Substitutions in a nanobody modeled against a DUF4397 protein

The starting design was a nanobody that sat across the strands of its target, a DUF4397 domain-containing protein from Bacteroidota, using all three CDR loops and part of its framework. All structures and binding outcomes here were computed, not measured.

Target sequence: MKSVKASLFIGLMLFFFASCNKPDSGASEPYPKQVNITYRVSSTMTNSLGLITYDNETGGQSSVSNPALPYSKTITKTVDKYDIITLGYFVNPAQTVKLEIVVDNQVVKSQVYTVPNAAMSYTFQ

Starting nanobody: QVQLVETGGGLVQAGGSLRLSCAASGNISGIFFMGWFRQAPGKQRELVAAISRGRNTYYADSVKGRFTISRDNTKGSVYLQMNSLKPEDTAVYYCAANVVPGDSDSTTYWGRGTQVTVSS

Predicted structure:
């Protein structure tokens, strides 16, 4: 009696076909890539005195004072792997605030806060 | 973690000036924005002024034109120049820093506060 080894497993990597000349960039594009980033801020209260700050498309920060809520801002930015983008707020008075970061129509980070100020970041993977 | 230490409070006559300083220590590289809050006895703590890492500023209406916030991003320090002080500005002033480490949620750190008393 002898053990017969059947073997072999190595899954062949299925190959996909890259499209050329696509008008949009998908989430699967290699870095560096151009993405649309949407920053969203909403609250349990209507307009309140405060500040929204976010990382902009040129590598700096932009802010808006006393914005109407809900607030939404879309930018187009070229990003590299491990780039970080940040969205933050101050409100007065303290209230329940939701922050969202959306990348190419996918919510990549969403948090709810009850403090008068907070920020969150997302790192491109 | 971050520790905040306020200095510069005290007693001043109405119309006078004070400069508050807030020194941050610890892991300050993640500080996204900083601000000053104040709390008078029996009142809610209220935002007075805020400044982002990019030096964009916010002021409460009650202090606009009289107070100026600034920061030194290298030191993680924030300052509040308070001019034309009024008795209504009497409060404990707290420094706050919002810290956002990497791909994580922010934490707000608070100082212990410094008393500002404006006498008429």

Numbering runs sequentially along each chain, not by an antibody scheme. The binder's Phe33, Phe37, Leu47 and Ala50 gathered around target Phe90, while its Phe32 lay against target Thr53 and Thr86. CDR2 hydrogen bonded to target Gln61 and Ser63, and CDR3 followed the target strand carrying Ala119 and Ser121.

Trial 1 put glycine in place of Arg55, a CDR2 residue with no persistent target contact. The change was predicted to be neutral for binding. Glycine made no lasting contact either, so the side chain seemed dispensable. The starting design remained the current lead.

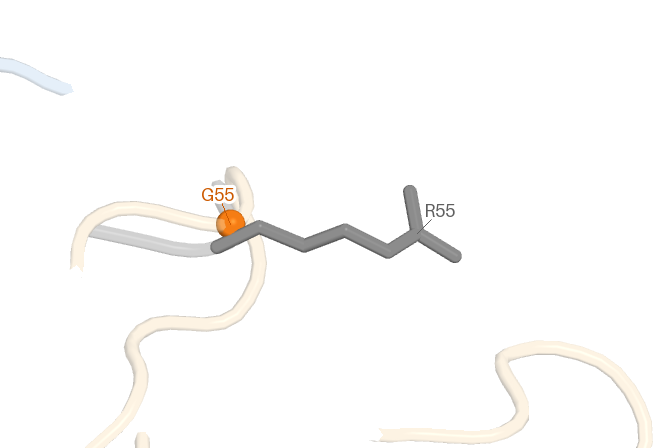
Glycine (orange) in place of Arg55 (gray), with target residues, blue in other close-ups, too distant to be drawn. The close-ups each come from a single predicted structure, whose polar contacts are dashed; some don't hold up in repeat predictions, and the text doesn't count them.

Trial 2 tried histidine in place of Ser52 in CDR2, which hydrogen bonded to target Gln61. When this was modeled, the complex was destabilized. No reliable pose emerged, but a ring may be too bulky for a site that had held a small hydroxyl group.

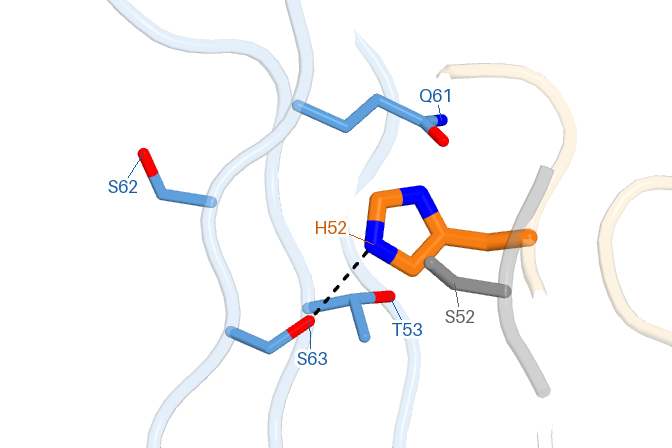
Histidine in place of Ser52, with target Thr53, Gln61 and Ser63.

Trial 3 placed leucine in place of Asn56, a CDR2 residue that touched and hydrogen bonded to target Ser63. The prediction was that binding would stay about the same. Leucine lay along target Gln61, Ser62 and Ser63, and the wider packing perhaps offset the lost bond.

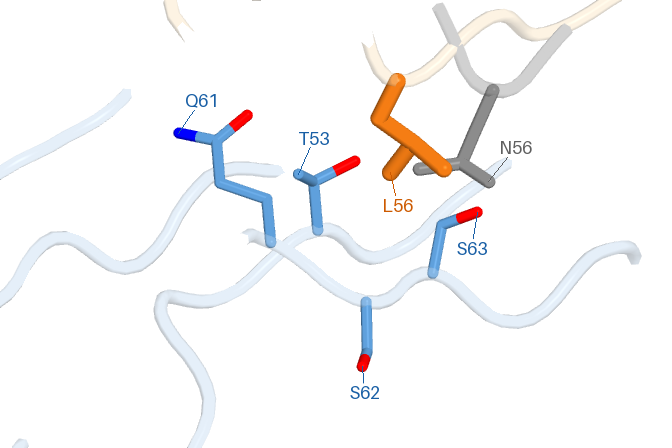
Leucine in place of Asn56, with target Gln61, Ser62 and Ser63.

Trial 4 introduced valine in place of Ser106 in CDR3. The serine rested on target Ala119 and bonded to its backbone through both main chain and hydroxyl. The computed call was worse. The variant could not be placed with confidence, so contacts offered no explanation, although valine necessarily gave up the hydroxyl bond.

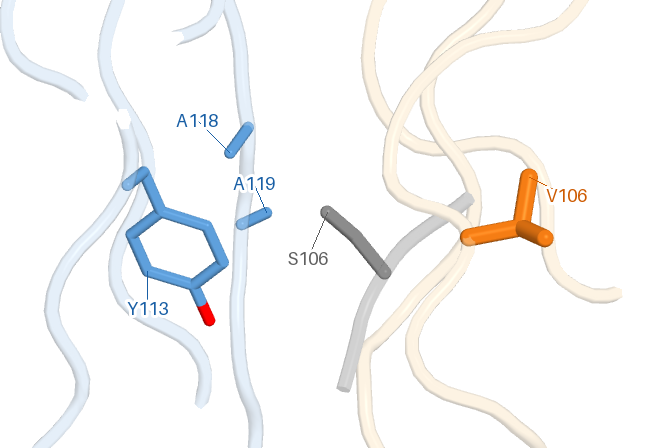
Valine in place of Ser106, laid onto the earlier design's pose, with target Tyr113, Ala118 and Ala119.

Trial 5 put arginine in place of Pro101, a CDR3 residue with no consistent target contact. The change was predicted to help binding, and the variant became the current lead. Arginine found no steady partner itself, but binder Asn98 and Asp105 gained hydrogen bonds to target Asn117 and Tyr113, respectively, and binder Phe33 traded target Asn117 for Thr53. Removing proline's backbone constraint may have let the loop settle differently.

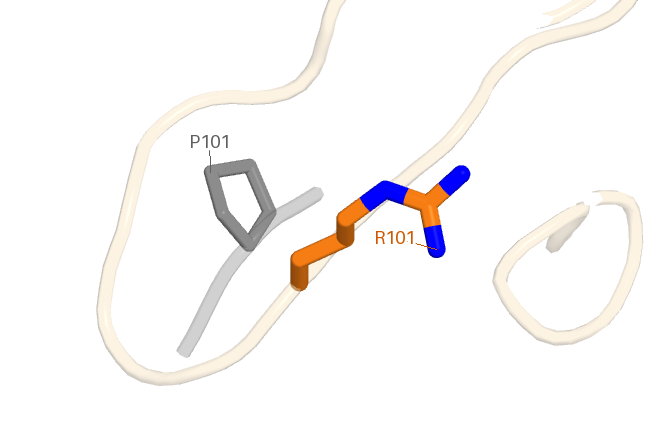
Arginine in place of Pro101, with no target residue near enough to be drawn.

Trial 6 tested valine in place of Phe32 in CDR1, whose ring touched target Thr53, Gln61, Thr86 and Ala119. Once modeled, the complex was less stable than with the current lead. Its pose was uncertain, but a short, branched side chain probably could not span those strands.

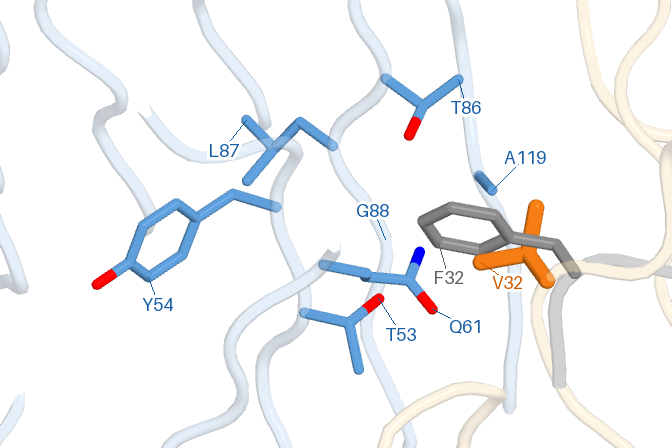
Valine in place of Phe32, with target Thr53, Gln61, Thr86 and Ala119.

Trial 7 put tryptophan in place of Ser106, the hydrogen-bonding partner of target Ala119. With it introduced, binding was expected to remain much the same. Tryptophan lost those bonds but packed against target Tyr113, Ala118 and Ala119. Elsewhere, binder Asp103 gained a hydrogen bond to target Thr123, while binder Asn56 and Asp105 lost theirs. The broad ring may have compensated in a way valine could not.

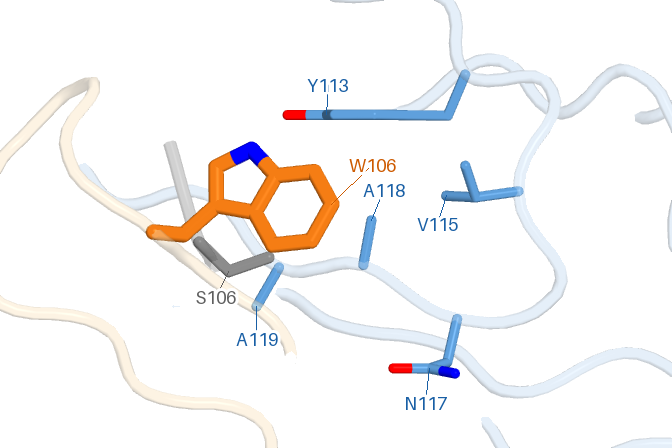
Tryptophan in place of Ser106, with target Tyr113, Ala118 and Ala119.

Trial 8 tried threonine in place of Ser106, again opposite target Ala119. The predicted call was no real difference. Threonine kept the serine's packing and hydrogen bonds, though binder Asp105 lost its bond to target Tyr113. Since threonine is shaped much like valine, the valine result probably reflected the missing hydroxyl more than branching.

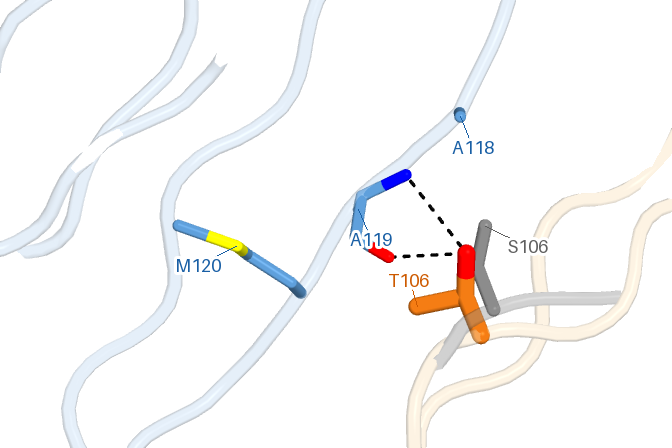
Threonine in place of Ser106, with target Ala118, Ala119 and Met120.

Trial 9 introduced arginine in place of Ser52, which in the current lead rested against target Thr53. The change was predicted to hurt binding severely. There was no trustworthy pose to inspect, but together with histidine it suggested little room here for a large side chain.

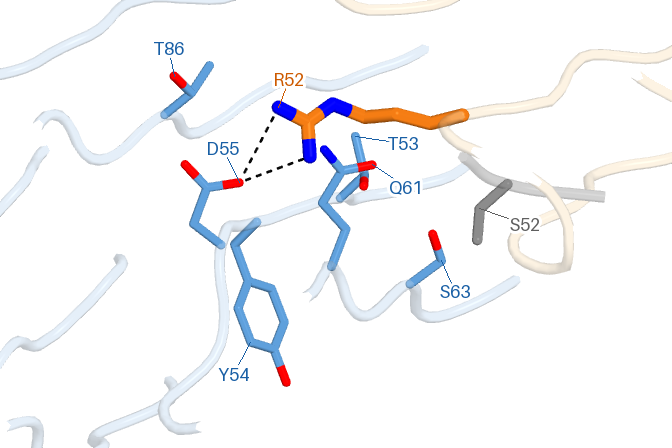
Arginine in place of Ser52, with target Thr53, Asp55, Gln61 and Ser63.

Trial 10 put asparagine in place of Gly54 in CDR2, which only grazed target Gln61. When it was modeled, the complex was essentially unaffected. Asparagine packed against that glutamine, while binder Phe33 lost touch with target Thr53, possibly an even exchange.

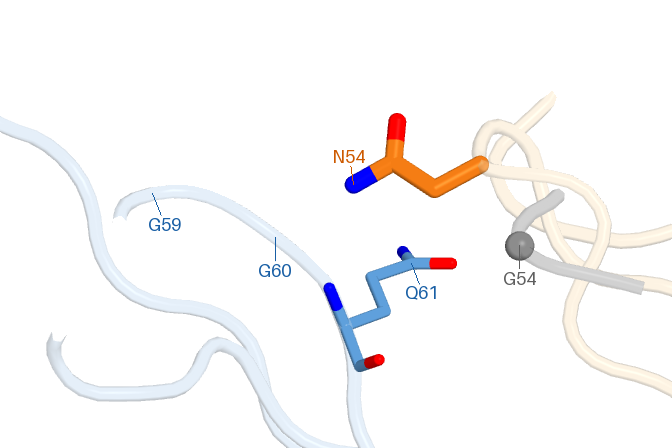
Asparagine in place of Gly54, with target Gly59, Gly60 and Gln61.

Trial 11 tested leucine in place of Gly54, at the same glancing contact with target Gln61. Binding was predicted to stay about level. Leucine reached target Gly60 and Gln61, but binder Asn56 lost its bond to target Ser63, and binder Phe33 swapped target Thr53 for Asn117. The position seemed to accept polar and nonpolar side chains without profiting from either.

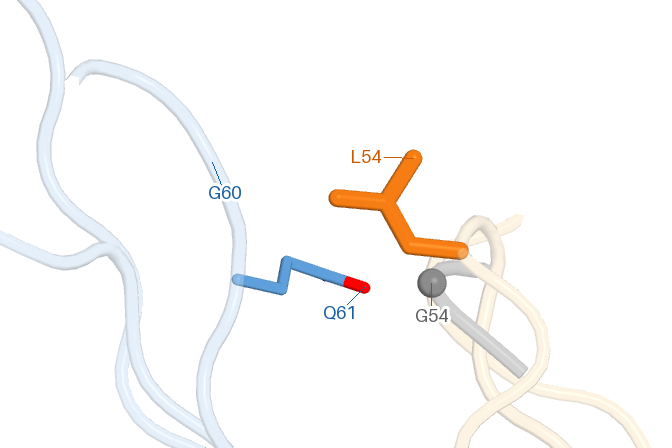
Leucine in place of Gly54, with target Gly60 and Gln61.

Trial 12 put leucine in place of Phe32, the ring bridging target Thr53, Gln61, Thr86 and Ala119. The computed verdict was worse. Of those partners leucine kept only Thr86, and binder Phe33, Leu47 and Asn98 also lost some packing. As with valine, hydrophobicity alone apparently could not replace the ring's broad, flat surface.

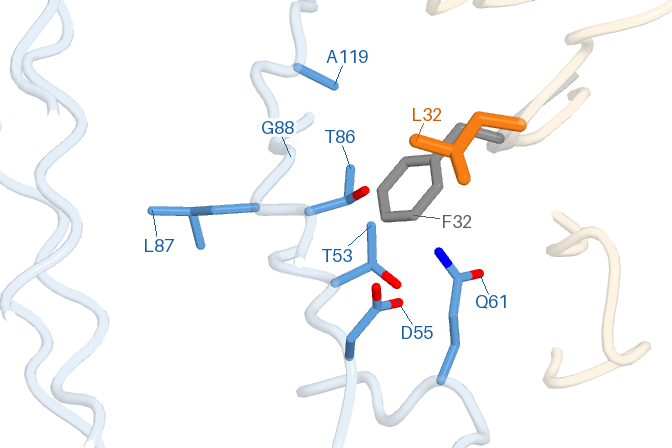
Leucine in place of Phe32, with target Thr53, Gln61, Thr86 and Ala119.

Trial 13 tried glutamate in place of Asp103, a CDR3 residue then lying against target Tyr122. The change came out neutral for predicted binding. Glutamate touched target Tyr122 and Thr123, hydrogen bonded to the latter, and bonded through its backbone to target Lys109. Binder Asn56 and Asp105 lost hydrogen bonds, which may have canceled the gain.

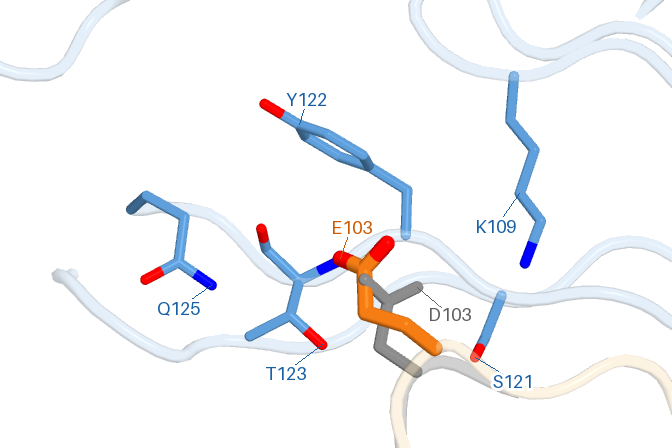
Glutamate in place of Asp103, with target Lys109, Tyr122 and Thr123.

Trial 14 introduced leucine in place of Phe33 in CDR1, which sat on target Thr53, Gly88, Tyr89 and Phe90. When this was modeled, the complex was greatly stabilized, and the variant, still carrying Arg101, became the current lead. Leucine kept the same partners. Binder Phe32 now reached target Gly88 and binder Ser106 reached target Ala118, although CDR3 lost other contacts. These shifts hardly explained so large a gain, but a less bulky side chain may have let the surfaces seat more comfortably.

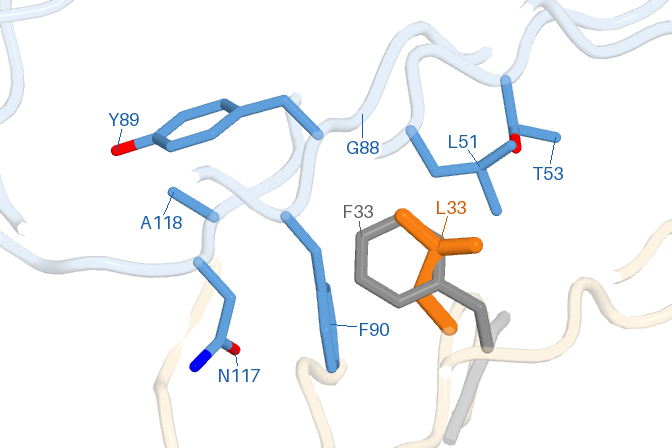
Leucine in place of Phe33, with target Thr53, Gly88, Tyr89 and Phe90.

Trial 15 put methionine in place of Leu33, on that same patch of target Thr53, Gly88, Tyr89 and Phe90. With it introduced, binding was expected to improve greatly, and this became the current lead. Methionine held those contacts and added target Leu51, which binder Ala50 now touched too. Binder Tyr58 gained packing against target Leu49, while binder Arg53 exchanged a backbone bond to target Gln61 for packing. A flexible, unbranched chain probably followed this surface better than either a rigid ring or a forked leucine.

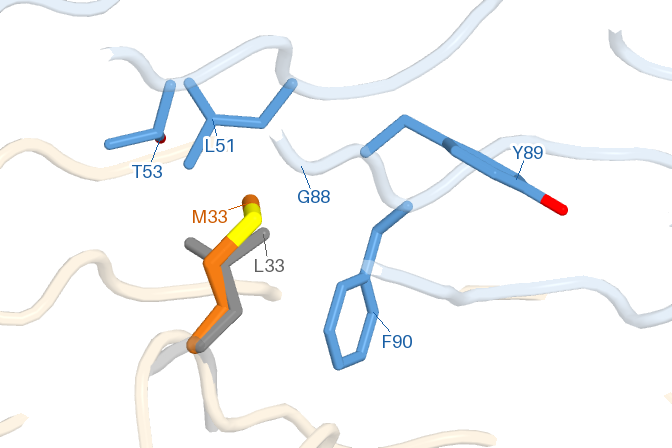
Methionine in place of Leu33, with target Leu51, Thr53, Gly88, Tyr89 and Phe90.

Trial 16 tested tyrosine in place of Ala50, a CDR2 residue tucked against target Leu51 and Phe90. The predicted call was far worse. No dependable pose was found, and the likeliest reading was that a phenol ring crowded a space suited to a methyl group.

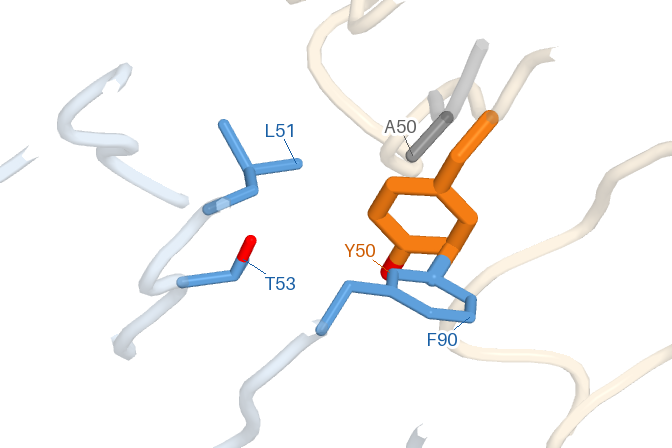
Tyrosine in place of Ala50, with target Leu51, Thr53 and Phe90.

The best design overall came from trial 15, with methionine in place of Phe33 and arginine in place of Pro101. It was predicted to bind far better than the start, and its interface was modeled with confidence.

Final nanobody: QVQLVETGGGLVQAGGSLRLSCAASGNISGIFMMGWFRQAPGKQRELVAAISRGRNTYYADSVKGRFTISRDNTKGSVYLQMNSLKPEDTAVYYCAANVVRGDSDSTTYWGRGTQVTVSS

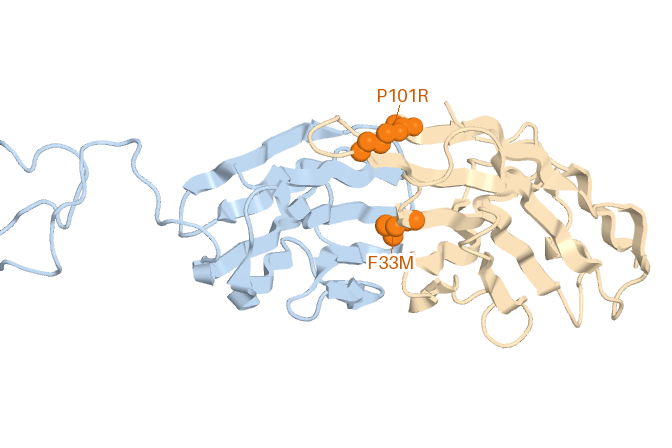
The whole final complex, with the target pale blue, the binder pale orange, and the binder's Met33 and Arg101 side chains as orange spheres.

For this target, the predictions favored a closely fitted hydrophobic center around its Phe90, Leu51 and Thr53. At binder position 33, flexible methionine did better than leucine, and leucine better than phenylalanine, whereas position 32 preferred its aromatic ring to either smaller aliphatic residue. The binder's Phe37, Leu47, Tyr58 and Val100 supplied further packing, though none was varied. CDR3 hydrogen bonded along target Asn117 to Ser121 and did better with arginine than proline at 101, apparently indirectly. Binder position 106 accepted a small hydroxyl-bearing residue or a broad tryptophan, but fared worse with valine.

Above all, the predictions argued against bulky side chains at the binder's Ala50 and Ser52, and against shrinking its Phe32. The substitutions tried at binder positions 54, 55, 56 and 103 made little difference, even when they added contacts, so fit at the center appeared to matter more than extra contacts around it.